# Mutating a nanobody against a PRC-barrel protein

The target is a PRC-barrel domain-containing protein from Streptomycetaceae.

Target sequence: MNDIWGYGPASRYSSGMDLTGYKVEARDGHVGKVDDATDEVGSAFVVVNCKPWLIGKHVMLPAGTITVVDAGEETIHVNRTKDEIKNAPEYNPELHRDDPTYRSTLGGYYGSHAR

Starting nanobody, numbered sequentially: EVQLLESGGGLVQPGGSLRLSCAASGFTLGDFSMSWVRQAPGKGPEWVSGIDVYDGNTYYADSVKGRFTISRDNSKNTLYLQMNSLRAEDTAVYYCAKLGFVDDPDSRSYRGQGTLVTVSS

Folding the sequences together gives this model.
């Protein structure tokens, strides 16, 4: 799937799931918990509070980075490492909420690191 | 130390033009996506325009599309916003903003102090 802004068919995501509070696990460890999410077509993502790993930091993870949504464990798994997430453009809700430049940049970042 | 310094604001009549500048220091402006954000009195910040680091594509809020142009001059480490056909609703403090990395030690300042644009007859 080349569209980083959509859930892959194997992710087990169902439209309308409330992912708020889900744990977020990178390939190599815990990232944080979901603060906000949307599944709008062409713009699906989660916003993750990275506490306690990176206190005061938020990241946006496009849905295409999510490999599994595990409703039983309330956990999402992403196919990136914590270092890859550390090097992503930081999400700032005050500045980036309605900023297509941010989403274009983020899509370019994770698209170049797609695996 | 990362710093952004906006300038070029002022009082202008409706229909007028201004060019805002944002001088960057402590980082290479061309290595980051950059944007303009404005904040009108008593309102929250509003994204205005941005330029994508990867392909140089530019983006505009619907309210300014066709009237404003974002650009940059990497040799001067400066971002610009050309504002034409100004309206009273464009009155705000304008900030340039750097899109930093999550764990970037140089990302303490994401925007400058701003420059005031007042559009009034």
């Amino acid at each position: 799937m080349n569209d980083i802004w959509g859930y892959g068919p194997a992710s087990r995501y169902s439209s309308g799931m409330d992912l708020t509070g889900y744990k977020v696990e990178a390939r190599d460890g815990h990232v944080g918990k979901v603060d906000d999410a949307t599944d709008e077509v062409g713009s699906a993502f989660v916003v993750v509070n990275c506490k306690p790993w990176l206190i005061g930091k938020h990241v946006m993870l496009p849905a295409g980075t999510i490999t599994v949504v595990d409703a039983g464990e309330e956990t999402i798994h992403v196919n990136r490492t914590k270092d890859e997430i550390k090097n992503a453009p930081e999400y700032n809700p005050e500045l980036h909420r309605d900023d297509p430049t941010y989403r274009s940049t983020l899509g370019g970042y994770y698209g170049s690191h797609a695996r | 130390e990362v710093q952004l310094l906006e300038s070029g604001g002022g009082l202008v009549q409706p229909g007028g033009s201004l060019r805002l500048s944002c001088a960057a220091s402590g980082f290479t402006l061309g290595d980051f996506s950059m944007s303009w954000v404005r904040q009108a009195p008593g309102k929250g910040p509003e994204w205005v325009s941005g330029i994508d680091v990867y392909d140089g594509n530019t983006y505009y809020a619907d309210s300014v599309k066709g009237r404003f142009t974002i650009s940059r001059d990497n040799s001067k480490n400066t971002l610009y916003l050309q504002m034409n056909s100004l309206r009273a609703e464009d009155t705000a403090v304008y900030y340039c903003a750097k899109l930093g990395f999550v764990d970037d030690p140089d990302s303490r300042s994401y925007r400058g102090q701003g420059t005031l644009v007042t559009v009034s007859s």

Every structure and outcome here is a computer prediction, with nothing measured in a lab.

## 1. D52E

Asp52, in the binder's CDR2 loop, touches and hydrogen-bonds to Ser104 on a target helix. What does D52E do to the predicted strength of the complex?

Result: It strengthens it, and the mutant becomes the incumbent. Glu52 keeps the bond, while binder Tyr54 trades packing against target Tyr109 for a bond to its backbone. The longer side chain may let the loop settle better.

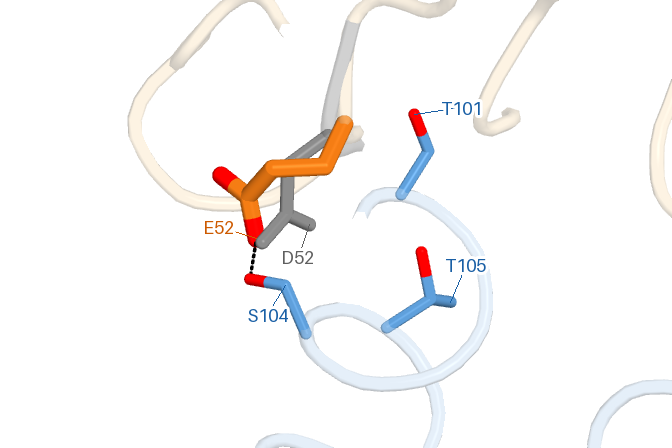
D52E beside target Ser104 and Thr105, with the old side chain gray, the new one orange and target residues blue. Throughout, dashed lines are the polar contacts of just the one model drawn; the description keeps to bonds found in a majority of the models.

## 2. L99R

Leu99, in CDR3, rests against target Pro89, Tyr102 and Thr105. Is predicted binding with L99R tighter, looser or the same?

Result: Much looser, so Leu99 stays. No reliable binding arrangement emerges, probably because this largely nonpolar patch accommodates a charge poorly.

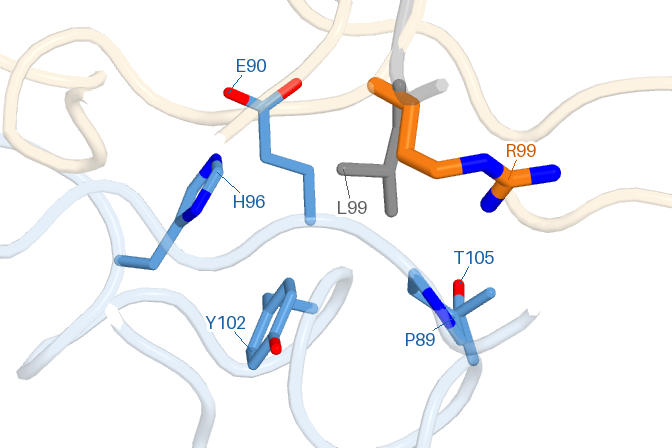
L99R overlaid on the earlier pose, near target Pro89, Tyr102 and Thr105.

## 3. V102D

CDR3's Val102 touches target Lys57, Val59 and Lys86, and its backbone bonds to Lys57, Lys86 and Ala88. True or false: V102D is predicted to outperform the incumbent.

Result: False, it falls far behind and cannot be placed with confidence. Despite the nearby lysines, stripping water from aspartate may cost too much.

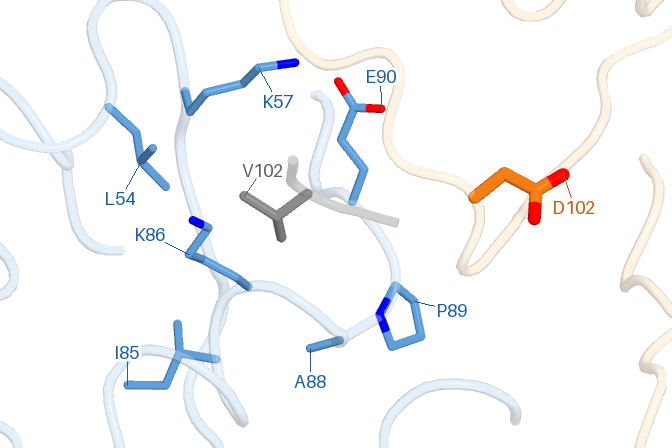
V102D overlaid on the earlier pose, near target Lys57 and Lys86.

## 4. L99Y

Binder Leu99 still meets target Pro89, Tyr102 and Thr105. How does L99Y affect the modelled strength of the complex?

Result: It strengthens it, and Tyr99 is carried forward. The ring lies against target His96, Asp99, Thr101 and Tyr102, with a hydrogen bond to Asp99. Packing combined with a polar anchor plausibly outweighs the lost bond from binder Ser109 to target Glu90.

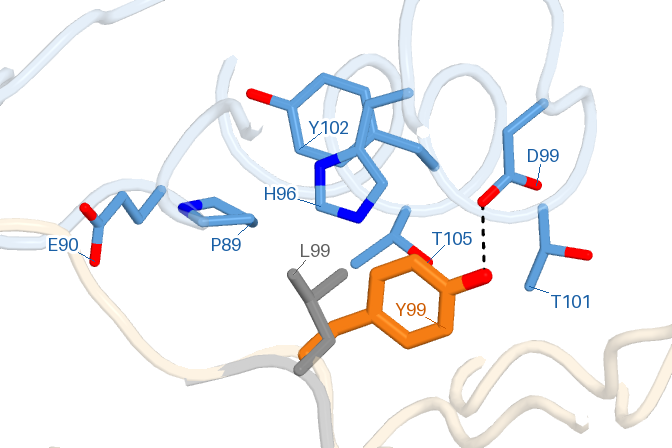
L99Y among target His96, Asp99, Thr101 and Tyr102.

## 5. Y54W

CDR2's Tyr54 covers target Thr105 and Gly108 and bonds to the Tyr109 backbone. What is the verdict on Y54W: tighter, looser or unchanged predicted binding?

Result: About the same, so Tyr54 stays. Tryptophan adds packing against target Tyr109 and His113 and bonds instead to the Ser104 and Thr105 backbones. Binder Val102 loses a backbone bond to target Lys86, perhaps offsetting the gains.

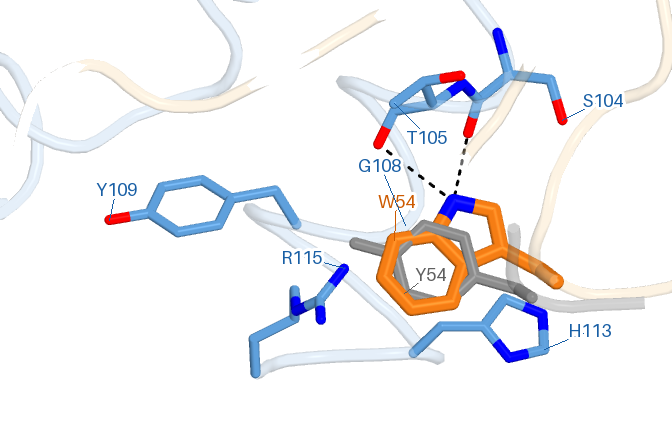
Y54W beside target Thr105, Gly108, Tyr109 and His113.

## 6. E52Y/V102L

In the incumbent, Glu52 leans on target Ser104, while Val102 touches target Lys57, Val59, Lys86 and Glu90. True or false: E52Y/V102L is expected to bind better.

Result: False, it does far worse. Tyr52 meets target Ser104 and Thr105, but binder Ser33 and Tyr54 lose packing on that helix. Leu102 touches only target Lys57 and Glu90, without valine's backbone bonds. Either larger residue could be responsible.

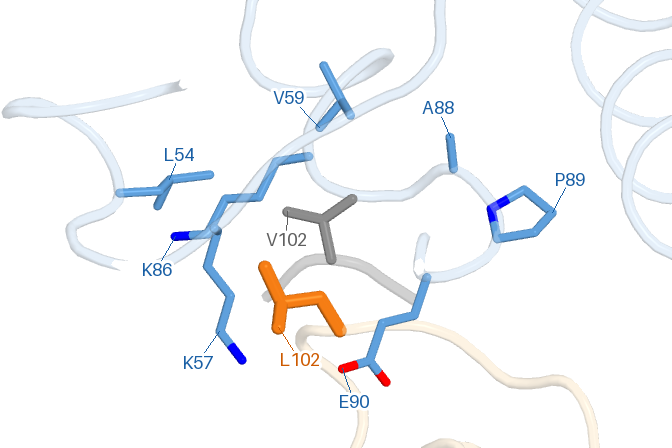
V102L near target Lys57, Lys86 and Glu90.

## 7. Y59I

CDR2's Tyr59 spans target Pro100, Thr101 and Ser104, hydrogen-bonding to the last. What does Y59I do to predicted affinity?

Result: It weakens it, and Tyr59 stays. Isoleucine reaches only target Pro100. Other contacts shift in both directions, but losing the ring's reach and its hydroxyl is the likely cost.

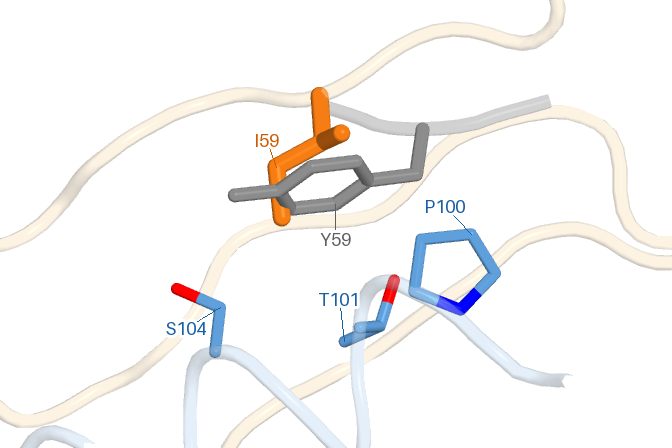
Y59I beside target Pro100, Thr101 and Ser104.

## 8. E52Y

Binder Glu52, which rests on target Ser104, now changes alone. Does E52Y make computed binding tighter, looser or no different?

Result: Far looser, with no dependable pose. The ring may be too bulky beside the helix, and this mutation could by itself account for mutant 6.

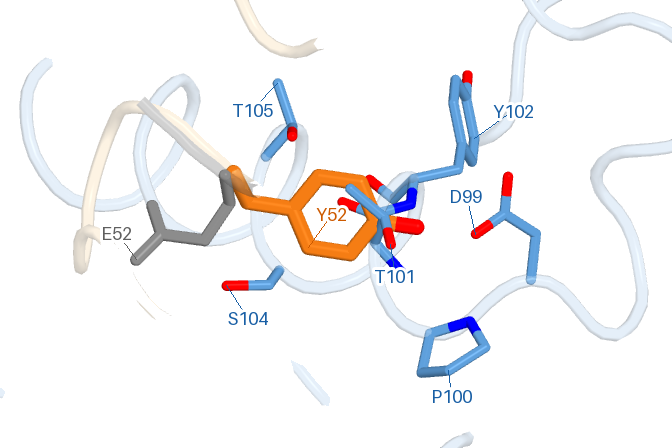
E52Y overlaid on the earlier pose, near target Ser104 and Thr105.

## 9. E52T/Y99R

Binder Glu52 contacts target Ser104, and binder Tyr99 bonds to target Asp99. True or false: E52T/Y99R beats the incumbent in predicted binding.

Result: False, it trails badly and finds no convincing fit. Arginine is suspect given mutant 2, though threonine's share is unknown.

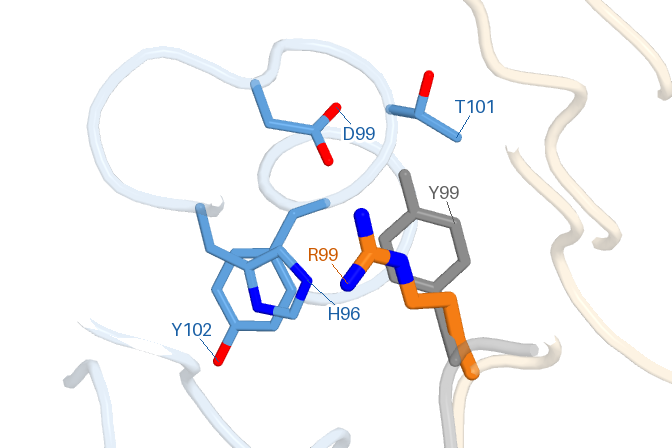
Y99R overlaid on the earlier pose, near target His96 and Asp99.

## 10. V102P/D103N

Binder Val102 makes backbone bonds to target Lys57, Lys86 and Ala88. Its CDR3 neighbor Asp103 holds target Lys86 through a salt bridge and a backbone bond. What does V102P/D103N do to the complex's predicted strength?

Result: It strengthens it, and both mutations join the incumbent. Those bonds disappear: Pro102 sits against target Asn87 and Glu90, and Asn103 only grazes Asn87. Binder Ser109 gains a backbone bond to target Glu90. The contacts hardly explain the gain; proline may stiffen the loop, but neither mutation is tested alone.

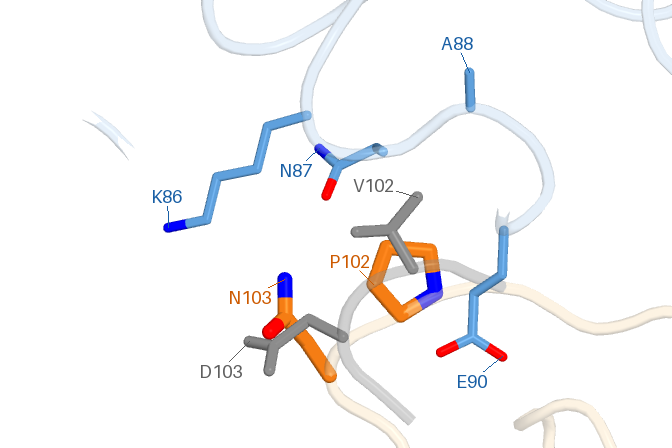
V102P/D103N near target Lys86, Asn87 and Glu90, with the old binder overlaid on the new pose.

## 11. E52M/G100S

Binder Glu52 touches target Ser104, and CDR3's Gly100 pairs backbone to backbone with target Glu90. Is modelled binding with E52M/G100S tighter, looser or the same?

Result: Much looser, without a trustworthy structure. Methionine may suit the polar site poorly, or serine may disturb a backbone shape that needs glycine.

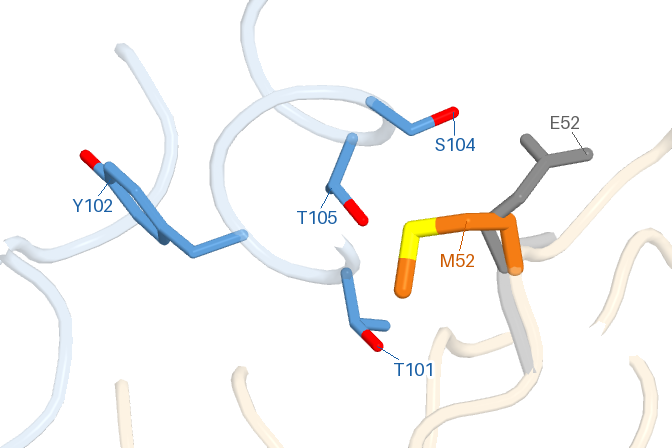
E52M overlaid on the earlier pose, near target Ser104 and Thr105.

## 12. Y99N/N103Y

Binder Tyr99 nestles among target His96, Asp99, Thr101 and Tyr102, while binder Asn103 just brushes target Asn87. True or false: Y99N/N103Y is predicted to improve binding.

Result: False, it is far worse, and its placement is uncertain. Asparagine is probably too short to replace Tyr99, although N103Y may contribute.

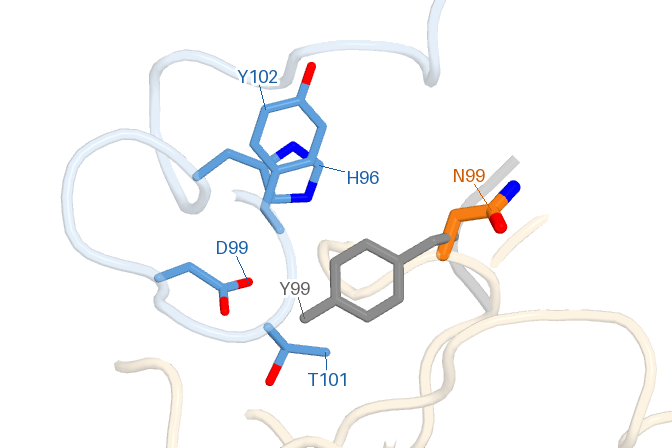
Y99N overlaid on the earlier pose, near target Asp99 and Tyr102.

## 13. G50P/Y99Q

CDR2's Gly50 scarcely reaches target Thr101, which binder Tyr99 contacts while bonding to target Asp99. How does G50P/Y99Q change expected affinity?

Result: It weakens it sharply, leaving no credible pose. Proline could distort the strand, glutamine lacks the ring, and the two effects cannot be separated.

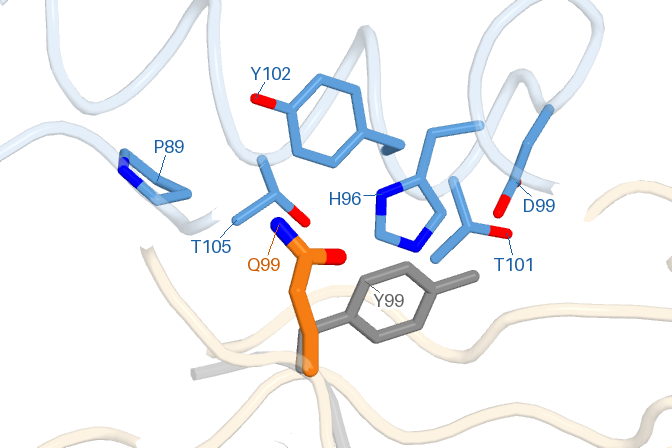
Y99Q overlaid on the earlier pose, near target His96, Asp99 and Tyr102.

## 14. Y54E/P102I

Binder Tyr54 engages target Thr105, Gly108 and Tyr109, and binder Pro102 meets target Asn87 and Glu90. What is the predicted verdict on Y54E/P102I: tighter, looser or the same?

Result: Far looser. Glu54 makes no lasting contact and Ile102 touches only target Glu90, although binder Asn103 gains contacts with target Lys86 and Asn87. Losing either the aromatic packing or proline's rigidity could explain it.

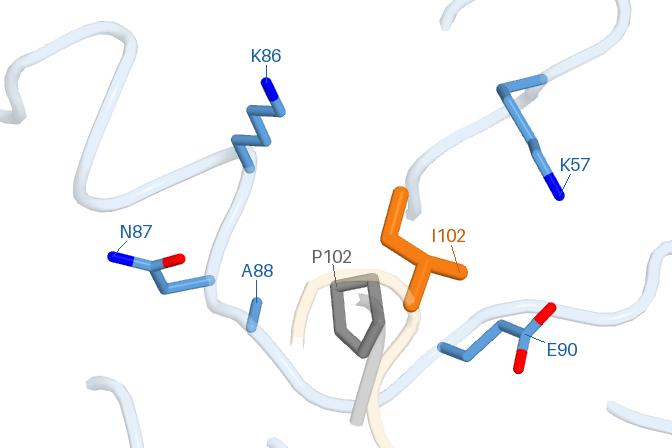
P102I near target Lys86, Asn87 and Glu90.

## 15. I51Q/P102Q

CDR2's Ile51 skims target Thr101, while binder Pro102 rests on target Asn87 and Glu90. True or false: I51Q/P102Q outperforms the incumbent in computed binding.

Result: False, it underperforms. Gln51 stays marginal, Gln102 only brushes target Lys57 and Glu90, and binder Tyr54 loses its bond to target Tyr109. Either loop may be less well seated.

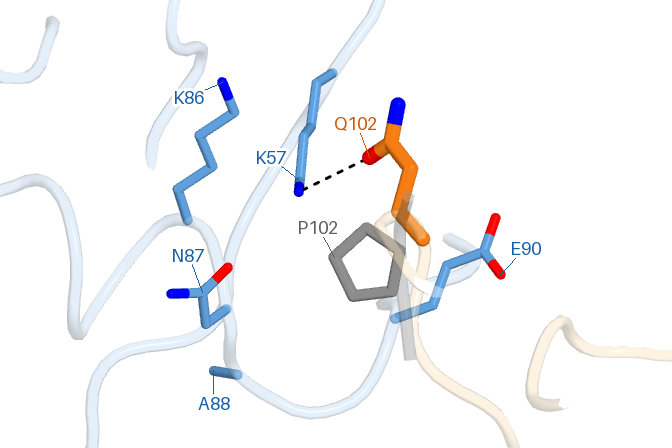
P102Q near target Lys57, Asn87 and Glu90.

## 16. I51P

Binder Ile51 has only glancing contact with target Thr101. What does I51P do to the complex's modelled strength?

Result: It weakens it greatly, and no clear binding mode remains. Proline lacks a backbone NH and probably disrupts the strand supporting CDR2.

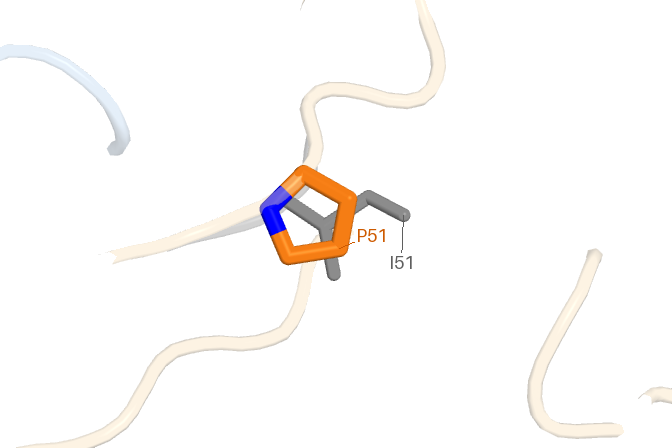
I51P, with no target residue near enough to draw.

## 17. Y99F

Binder Tyr99 touches target His96, Asp99, Thr101 and Tyr102 and hydrogen-bonds to Asp99. Y99F removes only its hydroxyl. Is predicted binding tighter, looser or the same?

Result: Much looser, so the incumbent stands. Phenylalanine keeps the other partners but loses target Asp99, and binder Val37 parts from target Leu95. The hydroxyl bond appears to be what makes a ring worthwhile here.

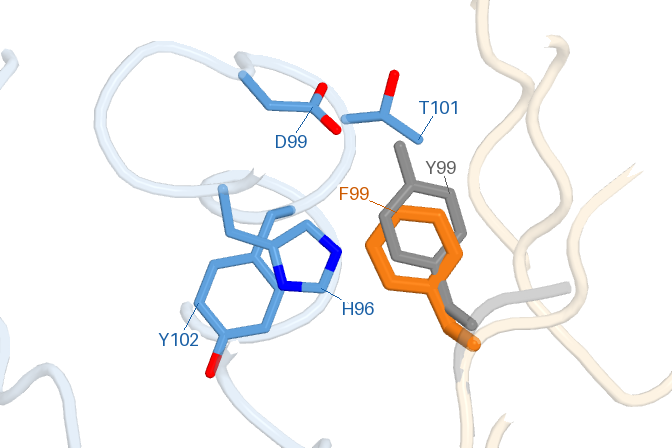
Y99F among target His96, Asp99, Thr101 and Tyr102.

## What does this target want from a binder?

The best design carries D52E/L99Y/V102P/D103N and is predicted to bind far better than the start, with a confidently modelled interface.

Final sequence: EVQLLESGGGLVQPGGSLRLSCAASGFTLGDFSMSWVRQAPGKGPEWVSGIEVYDGNTYYADSVKGRFTISRDNSKNTLYLQMNSLRAEDTAVYYCAKYGFPNDPDSRSYRGQGTLVTVSS

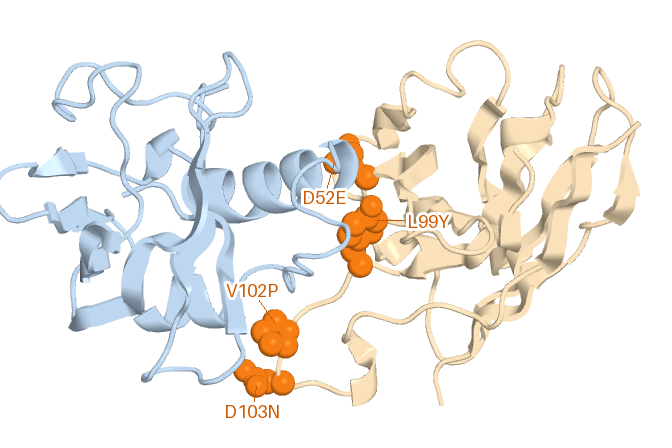
The final complex, with the target pale blue, the binder pale orange and the mutated side chains as orange spheres.

The predictions favor tyrosine at binder position 99, bonded to target Asp99. Along the target helix from Pro100 to Tyr109, they favor glutamate at binder position 52, tyrosine or tryptophan at 54, and tyrosine at 59. Binder Ser33, Val37, Pro45 and Trp47 add contacts but are untested.

Around target Asn87 to Glu90, they favor binder Pro102 and Asn103 as a pair. Binder Phe101 supplies packing there, while Gly100, Arg108 and Ser109 hold target Glu90.

In the binder, the predictions disfavor arginine or phenylalanine at 99, tyrosine at 52, isoleucine at 59, aspartate at 102 and proline at 51. The other losing mutations appear only in pairs, so their individual costs remain unknown.